Client: The target is the bacterial RNA polymerase sigma factor SigS: MDQNKTRELTLKEFENIFNRLYDSLCLFAYKYVNDLDLSEDIVQNVFIKVWEDKVSFRDQDKLMGFFYTAVKNRSLDFLRSKYAKDVKAYSPQDIETLQTENYFLSEAIVLETSDIIERTIQSLPNKCAEVMRLSIGGCTNKEIAEEMNISVYTVKEYKKIAYQKFRKTLGYLRIK

The starting binder is: SLLIQKIIMGAAFQKVFSTGPLADMSDEEIDEIFDEFKEEYPDKEVLIDSLKIIVKKLKKMFED

Backbone model:
Amino acid sequence: MDQNKTRELTLKEFENIFNRLYDSLCLFAYKYVNDLDLSEDIVQNVFIKVWEDKVSFRDQDKLMGFFYTAVKNRSLDFLRSKYAKDVKAYSPQDIETLQTENYFLSEAIVLETSDIIERTIQSLPNKCAEVMRLSIGGCTNKEIAEEMNISVYTVKEYKKIAYQKFRKTLGYLRIK
Amino acid sequence: SLLIQKIIMGAAFQKVFSTGPLADMSDEEIDEIFDEFKEEYPDKEVLIDSLKIIVKKLKKMFED
């Protein structure tokens, strides 16, 4: 009954999925293997397998769950192979405690929150936005003042303006 | 579902910003707020920990 919505992916659809999920899947694999190059290899191999096997999807929840589960399983396979040589390194249950569905949904909310933060900065007056970008980069108020050739007092005033904007956008999010 | 997680996100930020100036909150105060959310939504621990990390990063943007 549910398979009446299932169809083979076109190349354009596959490219869209890749562009949409690649970075998030790499971050997910990285939390298991702590190696960026290996994370990219794991994720790339999952996408190759999906394309070669002509995997079909019924809806977006099934699609995202499939990719996160596949990346999780390959990451766990790597860890099991690596730690099979160490008698006391880890148990399989310790490695498998992560919740694939919860992680995938939390990633979507983290990305949405990050997008709201970036749009909030873009909505600030230019000097306020510059202060906030330097602050995100790790600069202290004194360093920002030196970089912008303004007083520390002025940096703090720009941060007050920015704070009120963040309070309005993040403190009063509309939930549908 | 995604809707419930958006509701939790909105409630968490509303609570944080209504408690006081974010730069003046200690890490322990932030932890307490998010511990309350974990008690209310025990099946959403990963989401709640992610939001706490974001709030602490946001606090650092407004510190000296």
């Amino acid at each position: 009954m549910d398979q009446n919505k299932t169809r083979e992916l076109t190349l354009k659809e596959f490219e869209n999925i890749f562009n949409r999920l690649y970075d998030s899947l790499c971050l997910f694999a990285y939390k298991y293997v702590n190696d960026l190059d290996l994370s990219e290899d794991i994720v790339q191999n999952v996408f190759i397998k999906v394309w070669e096997d002509k995997v079909s999807f019924r809806d977006q929840d099934k699609l995202m769950g499939f990719f996160y589960t596949a990346v999780k399983n390959r990451s766990l396979d790597f860890l099991r192979s690596k730690y099979a040589k160490d008698v006391k390194a880890y148990s399989p249950q310790d490695i498998e405690t992560l919740q694939t569905e919860n992680y995938f949904l939390s990633e979507a909310i983290v990305l949405e929150t990050s997008d709201i933060i970036e749009r909030t900065i873009q909505s600030l007056p230019n000097k306020c936005a510059e202060v906030m970008r330097l602050s995100i980069g790790g600069c202290t108020n004194k360093e920002i003042a030196e970089e912008m050739n303004i007083s520390v007092y002025t940096v703090k005033e720009y941060k007050k303006i920015a704070y009120q904007k963040f309070r309005k956008t993040l403190g009063y999010l509309r939930i549908k | 579902s995604l809707l419930i997680q958006k509701i939790i996100m909105g409630a968490a930020f509303q609570k944080v910003f209504s408690t006081g100036p974010l730069a003046d909150m200690s890490d322990e105060e932030i932890d307490e707020i998010f511990d309350e959310f974990k008690e209310e939504y025990p099946d959403k621990e990963v989401l709640i920990d992610s939001l706490k990390i974001i709030v602490k990063k946001l606090k650092k943007m407004f510190e000296d």

Consultant: Every structure and outcome here is computed rather than measured.

Client: How does the binder mutant p.Leu3Ala + p.Phe13Trp + p.Asp43Leu fare? In helix 1, Leu3 grazes target Ile175 and Phe13 rests on target Thr113 and Leu170; loop residue Asp43 has no lasting contact.

Consultant: Computed binding goes down. Trp13 keeps only target Leu170, and binder Phe17 and Gly20 each lose a contact. The larger ring may displace its neighbours, though three substitutions share the result.

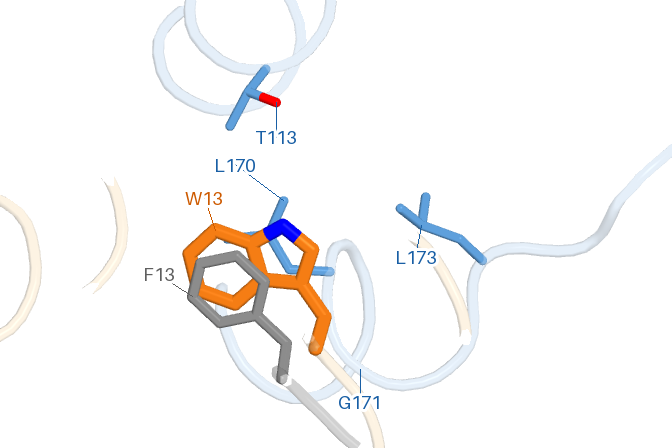
Binder p.Phe13Trp near target Thr113 and Leu170, with the old side chain gray, the new orange and target residues blue. The close-ups each come from a single predicted structure, whose polar contacts are dashed; the text goes by what most predictions agree on, which may be fewer bonds.

Client: What about p.Phe17Tyr + p.Gly20Phe + p.Asp43Gly? Phe17, in helix 1, lies against target Tyr163, Phe166, Arg167, Leu170 and Gly171, and the loop backbone at Gly20 hydrogen-bonds to that tyrosine.

Consultant: Computed binding drops sharply, with no reliable pose. A buried hydroxyl or a loop deprived of glycine's flexibility could be responsible.

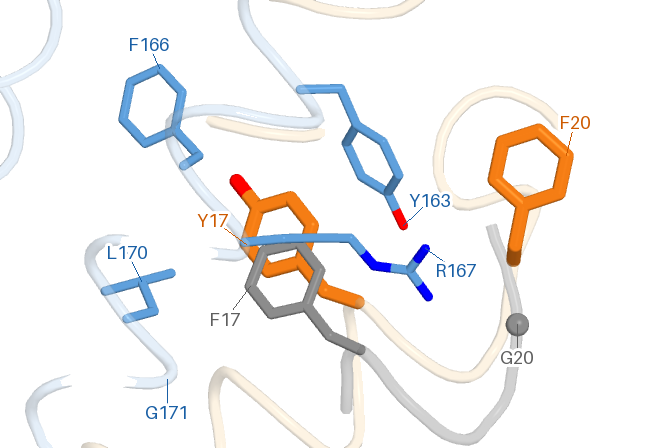
Binder p.Phe17Tyr + p.Gly20Phe beside target Tyr163, Phe166 and Leu170.

Client: And p.Val46Leu? This helix 3 valine touches target Tyr103.

Consultant: Computed binding holds level, so the parent stays. Leucine meets the same tyrosine, and its extra carbon apparently adds little.

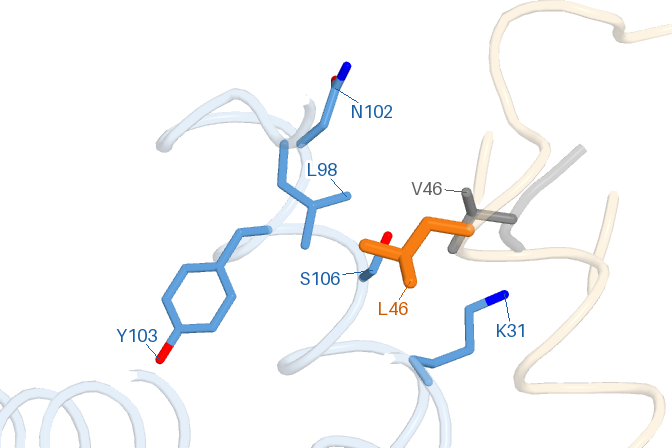
Binder p.Val46Leu near target Tyr103.

Client: Take p.Leu3Glu + p.Met9Ser + p.Asp64Asn. Leu3 is peripheral, Met9 in helix 1 contacts target Ile109 and Leu173, and terminal Asp64 hydrogen-bonds to target Asn141.

Consultant: There is a steep fall in computed binding, and the binder cannot be placed with confidence. Serine may be too short to cover those hydrophobic residues, but it isn't tested alone.

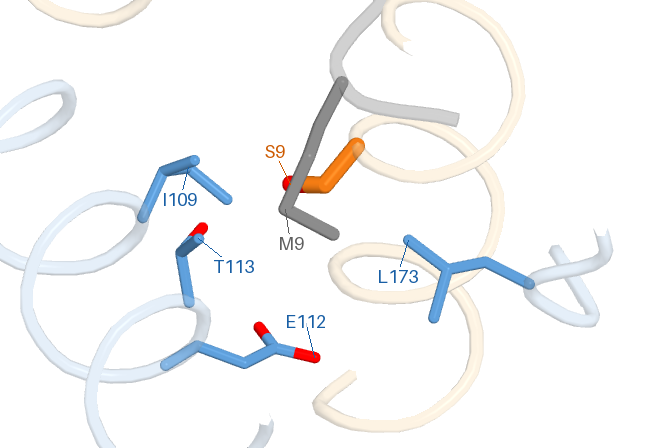
Binder p.Met9Ser, overlaid on the parent's pose, near target Ile109 and Leu173.

Client: How about p.Ile7Val + p.Leu47Asn? Ile7 in helix 1 leans on target Ile175, and Leu47 in helix 3 on target Ile109.

Consultant: Computed binding goes far down, leaving the pose uncertain. Polar asparagine is plausibly a poor partner for isoleucine, although the shorter valine may contribute.

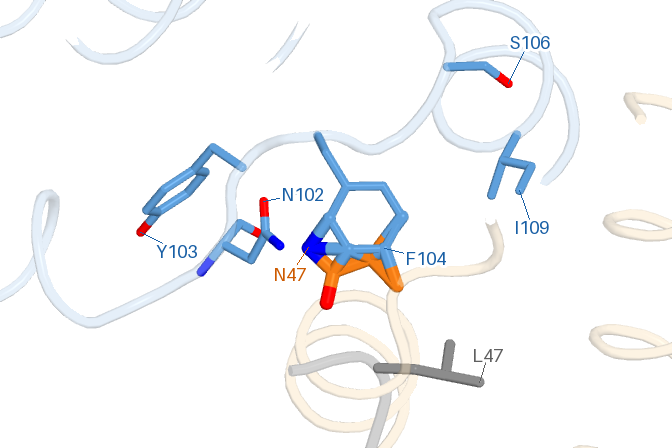
Binder p.Leu47Asn near target Ser106 and Ile109.

Client: What does p.Met61Ala do? Met61, in helix 3, touches target Met132, Ile136 and Phe166, while its backbone hydrogen-bonds to target Ser135 and Lys159.

Consultant: It leaves computed binding about the same. Alanine retains both hydrogen bonds and sits against target Ser135 and Ile136, suggesting that the long side chain is dispensable.

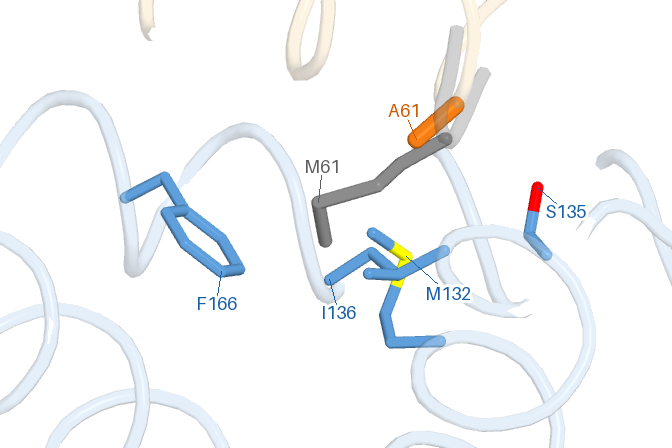
Binder p.Met61Ala beside target Met132, Ser135 and Ile136.

Client: Consider p.Leu3Trp + p.Phe13Val + p.Met61Thr, where the old residues meet target Ile175, the Thr113 and Leu170 pair, and the patch around Ile136, respectively.

Consultant: Computed binding plunges, and no dependable pose emerges. Valine and threonine branch close to the backbone, which helices disfavor, and valine removes an aromatic ring. Their effects can't be separated.

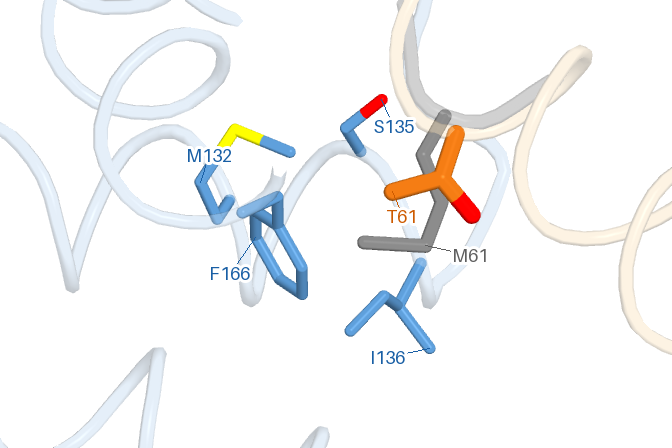
Binder p.Met61Thr, overlaid on the parent's pose, near target Ser135 and Ile136.

Client: And p.Lys6Leu + p.Lys60Glu? Lys6 in helix 1 forms a salt bridge with target Glu112 and touches target Ile175; Lys60 in helix 3 brushes target Ser135.

Consultant: Down goes computed binding. Leu6 contacts target Ile109 and Ile175 but cannot pair with the glutamate, while Glu60 remains marginal. The lost charge pair is a likely, unisolated cause.

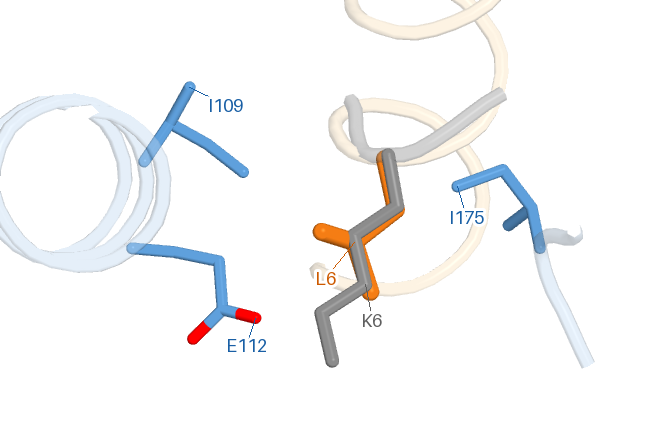
Binder p.Lys6Leu near target Ile109, Glu112 and Ile175.

Client: What of p.Phe17Glu + p.Glu63Leu + p.Asp64Asn? Phe17 occupies the patch around target Phe166; in the tail, Glu63's backbone bonds to target Lys159, and Asp64 to target Asn141.

Consultant: Computed binding falls heavily, without a credible pose. Putting a charge into that largely hydrophobic patch is probably costly, though the tail changes too.

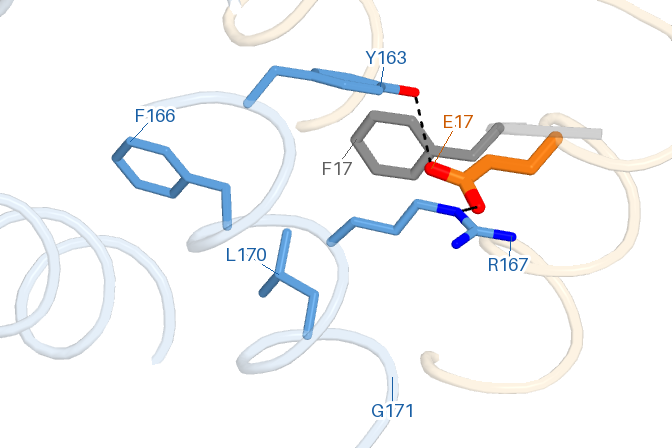
Binder p.Phe17Glu beside target Tyr163, Phe166 and Leu170.

Client: How does p.Phe62Trp fare? Phe62 ends helix 3, among target Met132, Lys159, Ala162, Tyr163 and Phe166.

Consultant: This substitution alone sends computed binding far down, with no trustworthy placement. The pocket seems to fit one ring and lack room for two fused ones.

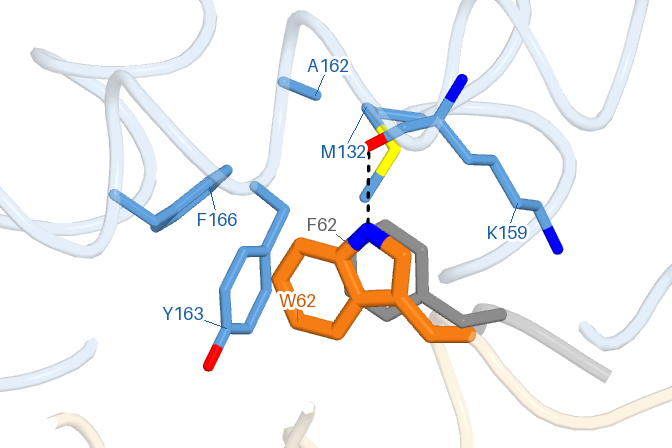
Binder p.Phe62Trp among target Met132, Ala162, Tyr163 and Phe166.

Client: And p.Gln14His? Gln14, in helix 1, only skims target Leu170 and Gly171.

Consultant: Computed binding goes up, and this mutant becomes the parent. His14 hydrogen-bonds to the backbone of target Gly171 and lies against target Tyr172. A ring that can both bond and pack seems to suit this edge, even though binder Asp64 loses its hydrogen bond.

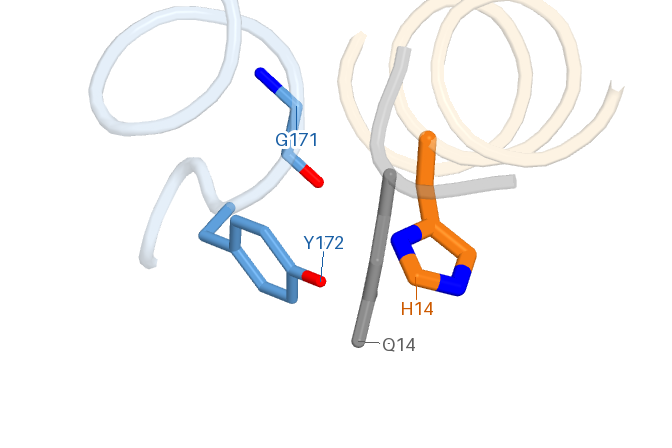
Binder p.Gln14His beside target Gly171 and Tyr172.

Client: What about p.Val46Met + p.Met61Thr? Val46 now grazes target Asn102 and Tyr103; Met61 touches target Met132 and Ile136 and keeps its backbone bonds.

Consultant: The pair lowers computed binding. Met46 reaches target Tyr103, and Thr61 makes the same contacts as the tolerated alanine, so contacts don't explain the decline. Threonine's weaker helix preference might.

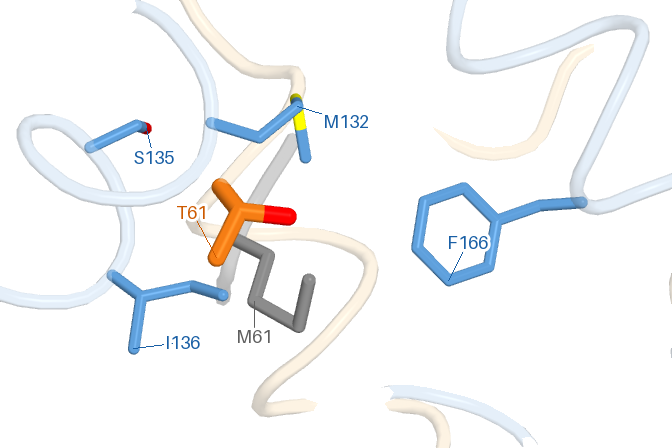
Binder p.Met61Thr near target Met132, Ser135 and Ile136.

Client: Take p.Ile7Val + p.Leu51Phe + p.Lys56Phe. Ile7 rests on target Ile175; in helix 3, Leu51 brushes target Ile109 and Lys56 has no stable partner.

Consultant: Computed binding goes down sharply. Phe51 settles on target Ile109, but binder Met9 loses that contact, and neither Val7 nor Phe56 engages the target. The ring at 51 may crowd the site.

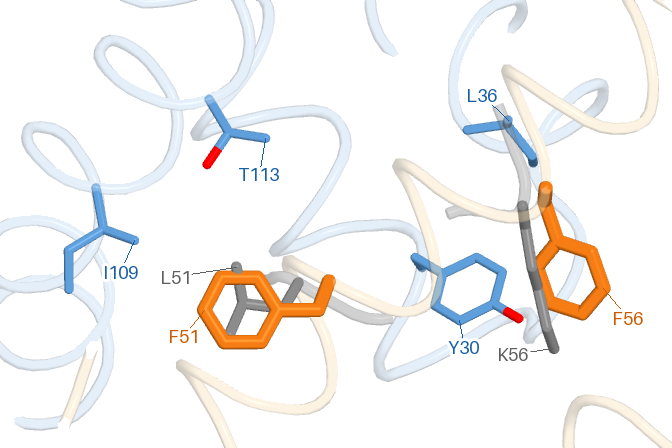
Binder p.Leu51Phe + p.Lys56Phe, shown with target Ile109 and Thr113.

Client: What happens with p.Phe13Thr, at the ring touching target Thr113 and Leu170?

Consultant: A large drop in computed binding follows, and the pose becomes unreliable. With nothing else changed, this suggests that position 13 needs more hydrophobic bulk than threonine offers.

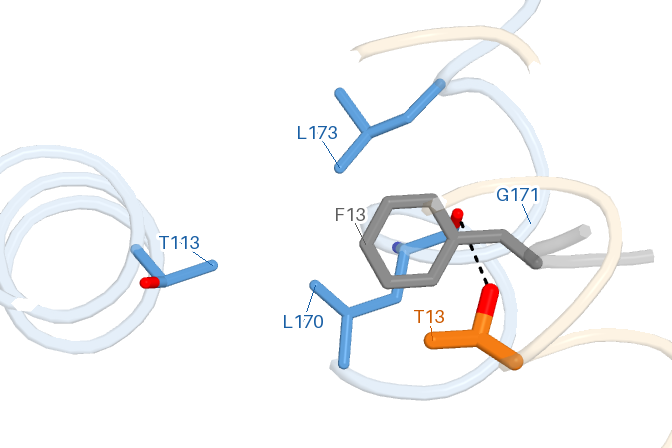
Binder p.Phe13Thr near target Thr113, Leu170 and Leu173.

Client: And p.Lys6Arg + p.Met9Arg? In this parent, Lys6 contacts only target Ile175, and Met9 contacts target Ile109 and Leu173.

Consultant: Computed binding goes up, and both are carried forward. Each arginine forms a salt bridge with target Glu112. Arg6 retains target Ile175, while Arg9 hydrogen-bonds to target Thr113 and touches target Leu173. Arginine's long stem probably preserves packing while its tip reaches polar partners, though the credit belongs to the pair.

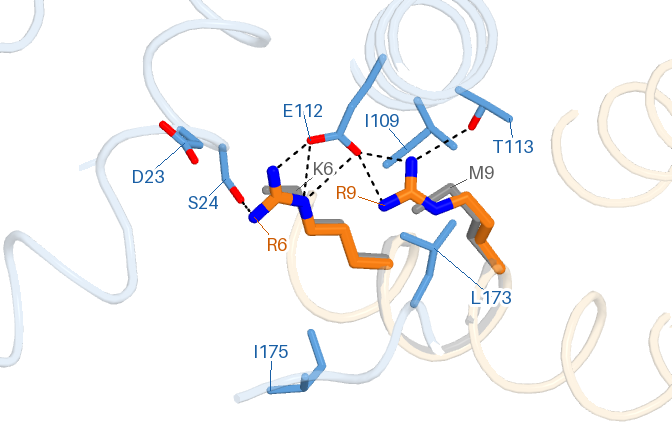
Binder p.Lys6Arg + p.Met9Arg near target Glu112 and Thr113, with the old binder overlaid on the new pose.

Client: How about p.Gln5Pro + p.Ile7Gln + p.Glu29Lys? Gln5 in helix 1 touches target Leu105 and Ile109 and bonds to the backbone of target Ser106. Ile7 meets target Ile175, and Glu29 in helix 2 has no steady contact.

Consultant: Computed binding rises, making this the parent. Pro5 keeps the packing without the hydrogen bond, Gln7 just grazes target Ile175, and Lys29 stays unengaged. Several contacts elsewhere disappear, so the gain isn't explained by contacts.

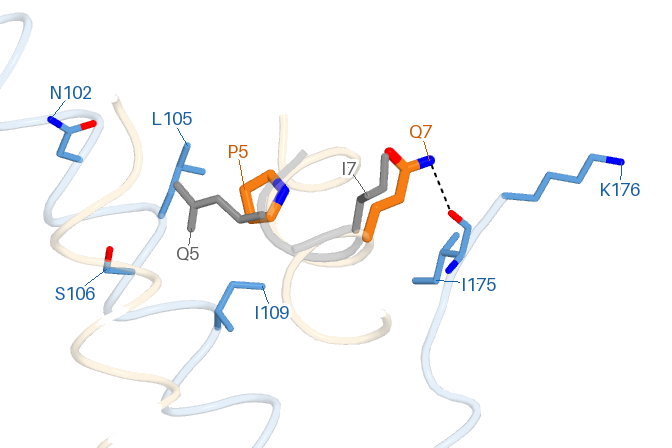
Binder p.Gln5Pro + p.Ile7Gln near target Leu105, Ile109 and Ile175.

Client: What does p.Val46Leu do in this parent, where Val46 skims target Asn102 and Ser106?

Consultant: Computed binding barely moves, and valine stays. Leucine lies against target Tyr103 and Ser106, but extra packing at this rim appears to matter little.

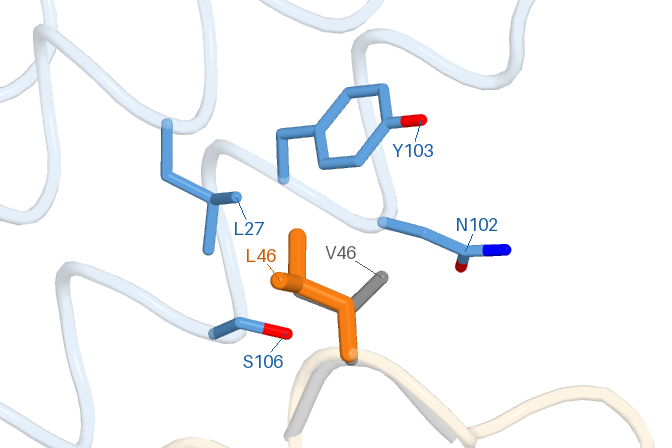
Binder p.Val46Leu near target Tyr103 and Ser106.

Client: And p.Met61Ala here, with Met61 against target Met132, Ile136 and Phe166?

Consultant: Computed binding is essentially unchanged, so methionine remains. The backbone bonds to target Ser135 and Lys159 survive, again implying that they matter more than side-chain length.

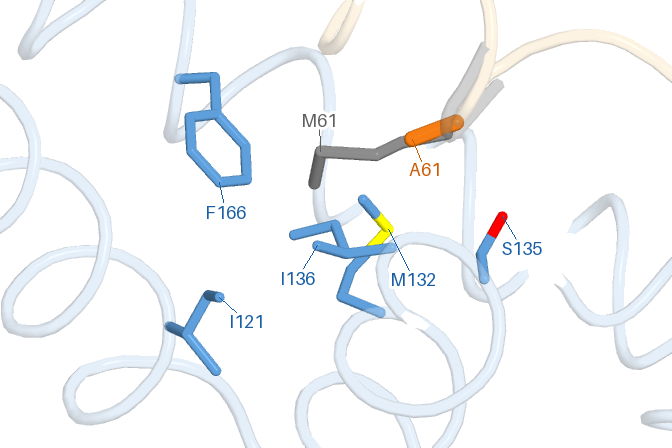
Binder p.Met61Ala beside target Ser135, Ile136 and Phe166.

Client: What about p.Phe13Leu + p.Pro21Asp? Phe13 touches target Thr113 and Leu170, and loop residue Pro21 brushes target Tyr163.

Consultant: Computed binding stays about level, and the parent stands. Leu13 keeps target Leu170, Asp21 remains marginal, and binder Leu58 gains target Ile117 and Leu170. Leucine may supply enough hydrophobic bulk, with neighbours compensating.

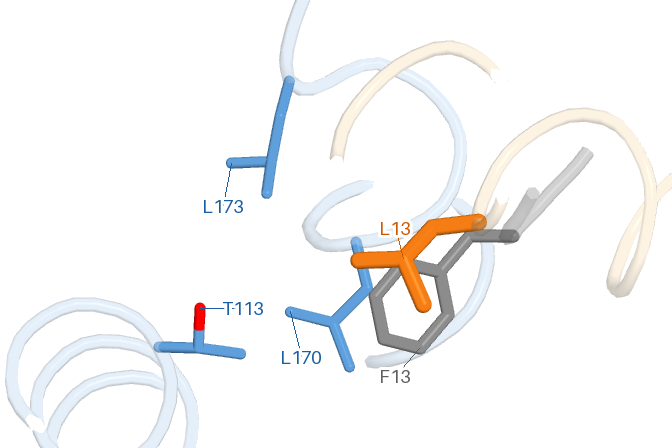
Binder p.Phe13Leu near target Thr113 and Leu170.

Client: Which design comes out best overall?

Consultant: The one carrying p.Gln5Pro + p.Lys6Arg + p.Ile7Gln + p.Met9Arg + p.Gln14His + p.Glu29Lys, with a confidently modelled interface and computed binding far above the start.

Its sequence is: SLLIPRQIRGAAFHKVFSTGPLADMSDEKIDEIFDEFKEEYPDKEVLIDSLKIIVKKLKKMFED

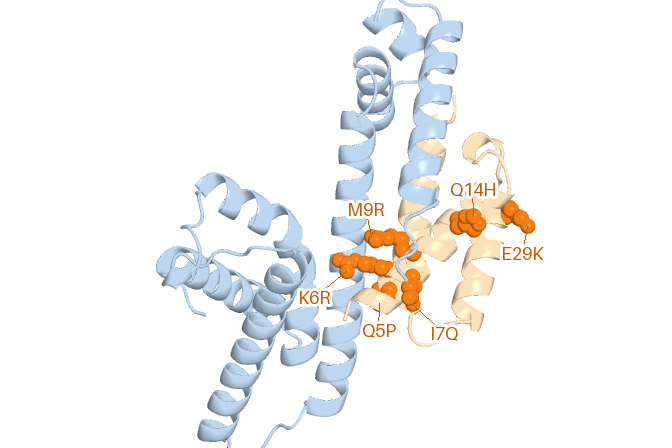
The final complex, with the target pale blue, the binder pale orange and the substituted side chains as orange spheres.

Client: So what does this target want from a binder?

Consultant: The predictions favor a hydrophobic core: binder Phe62 in the pocket by target Met132 and Ala162, Phe17 against target Tyr163 through Leu170, and phenylalanine or perhaps leucine at 13. Binder Leu47, Ile54 and Leu58 extend it over target Ile109, Val110 and Phe166.

Around that core, they favor arginines at binder positions 6 and 9 facing target Glu112, and histidine at 14, although its contacts aren't evident in the final model. Binder positions 22, 61 and 63 supply backbone hydrogen bonds, while 46 tolerates leucine and 61 alanine.

They disfavor tryptophan at 62 and threonine at 13. Less certainly, since these come only in combinations, they argue against polar residues at 17 or 47, serine at 9, added bulk at 13 or 51, and losing the positive charge at 6.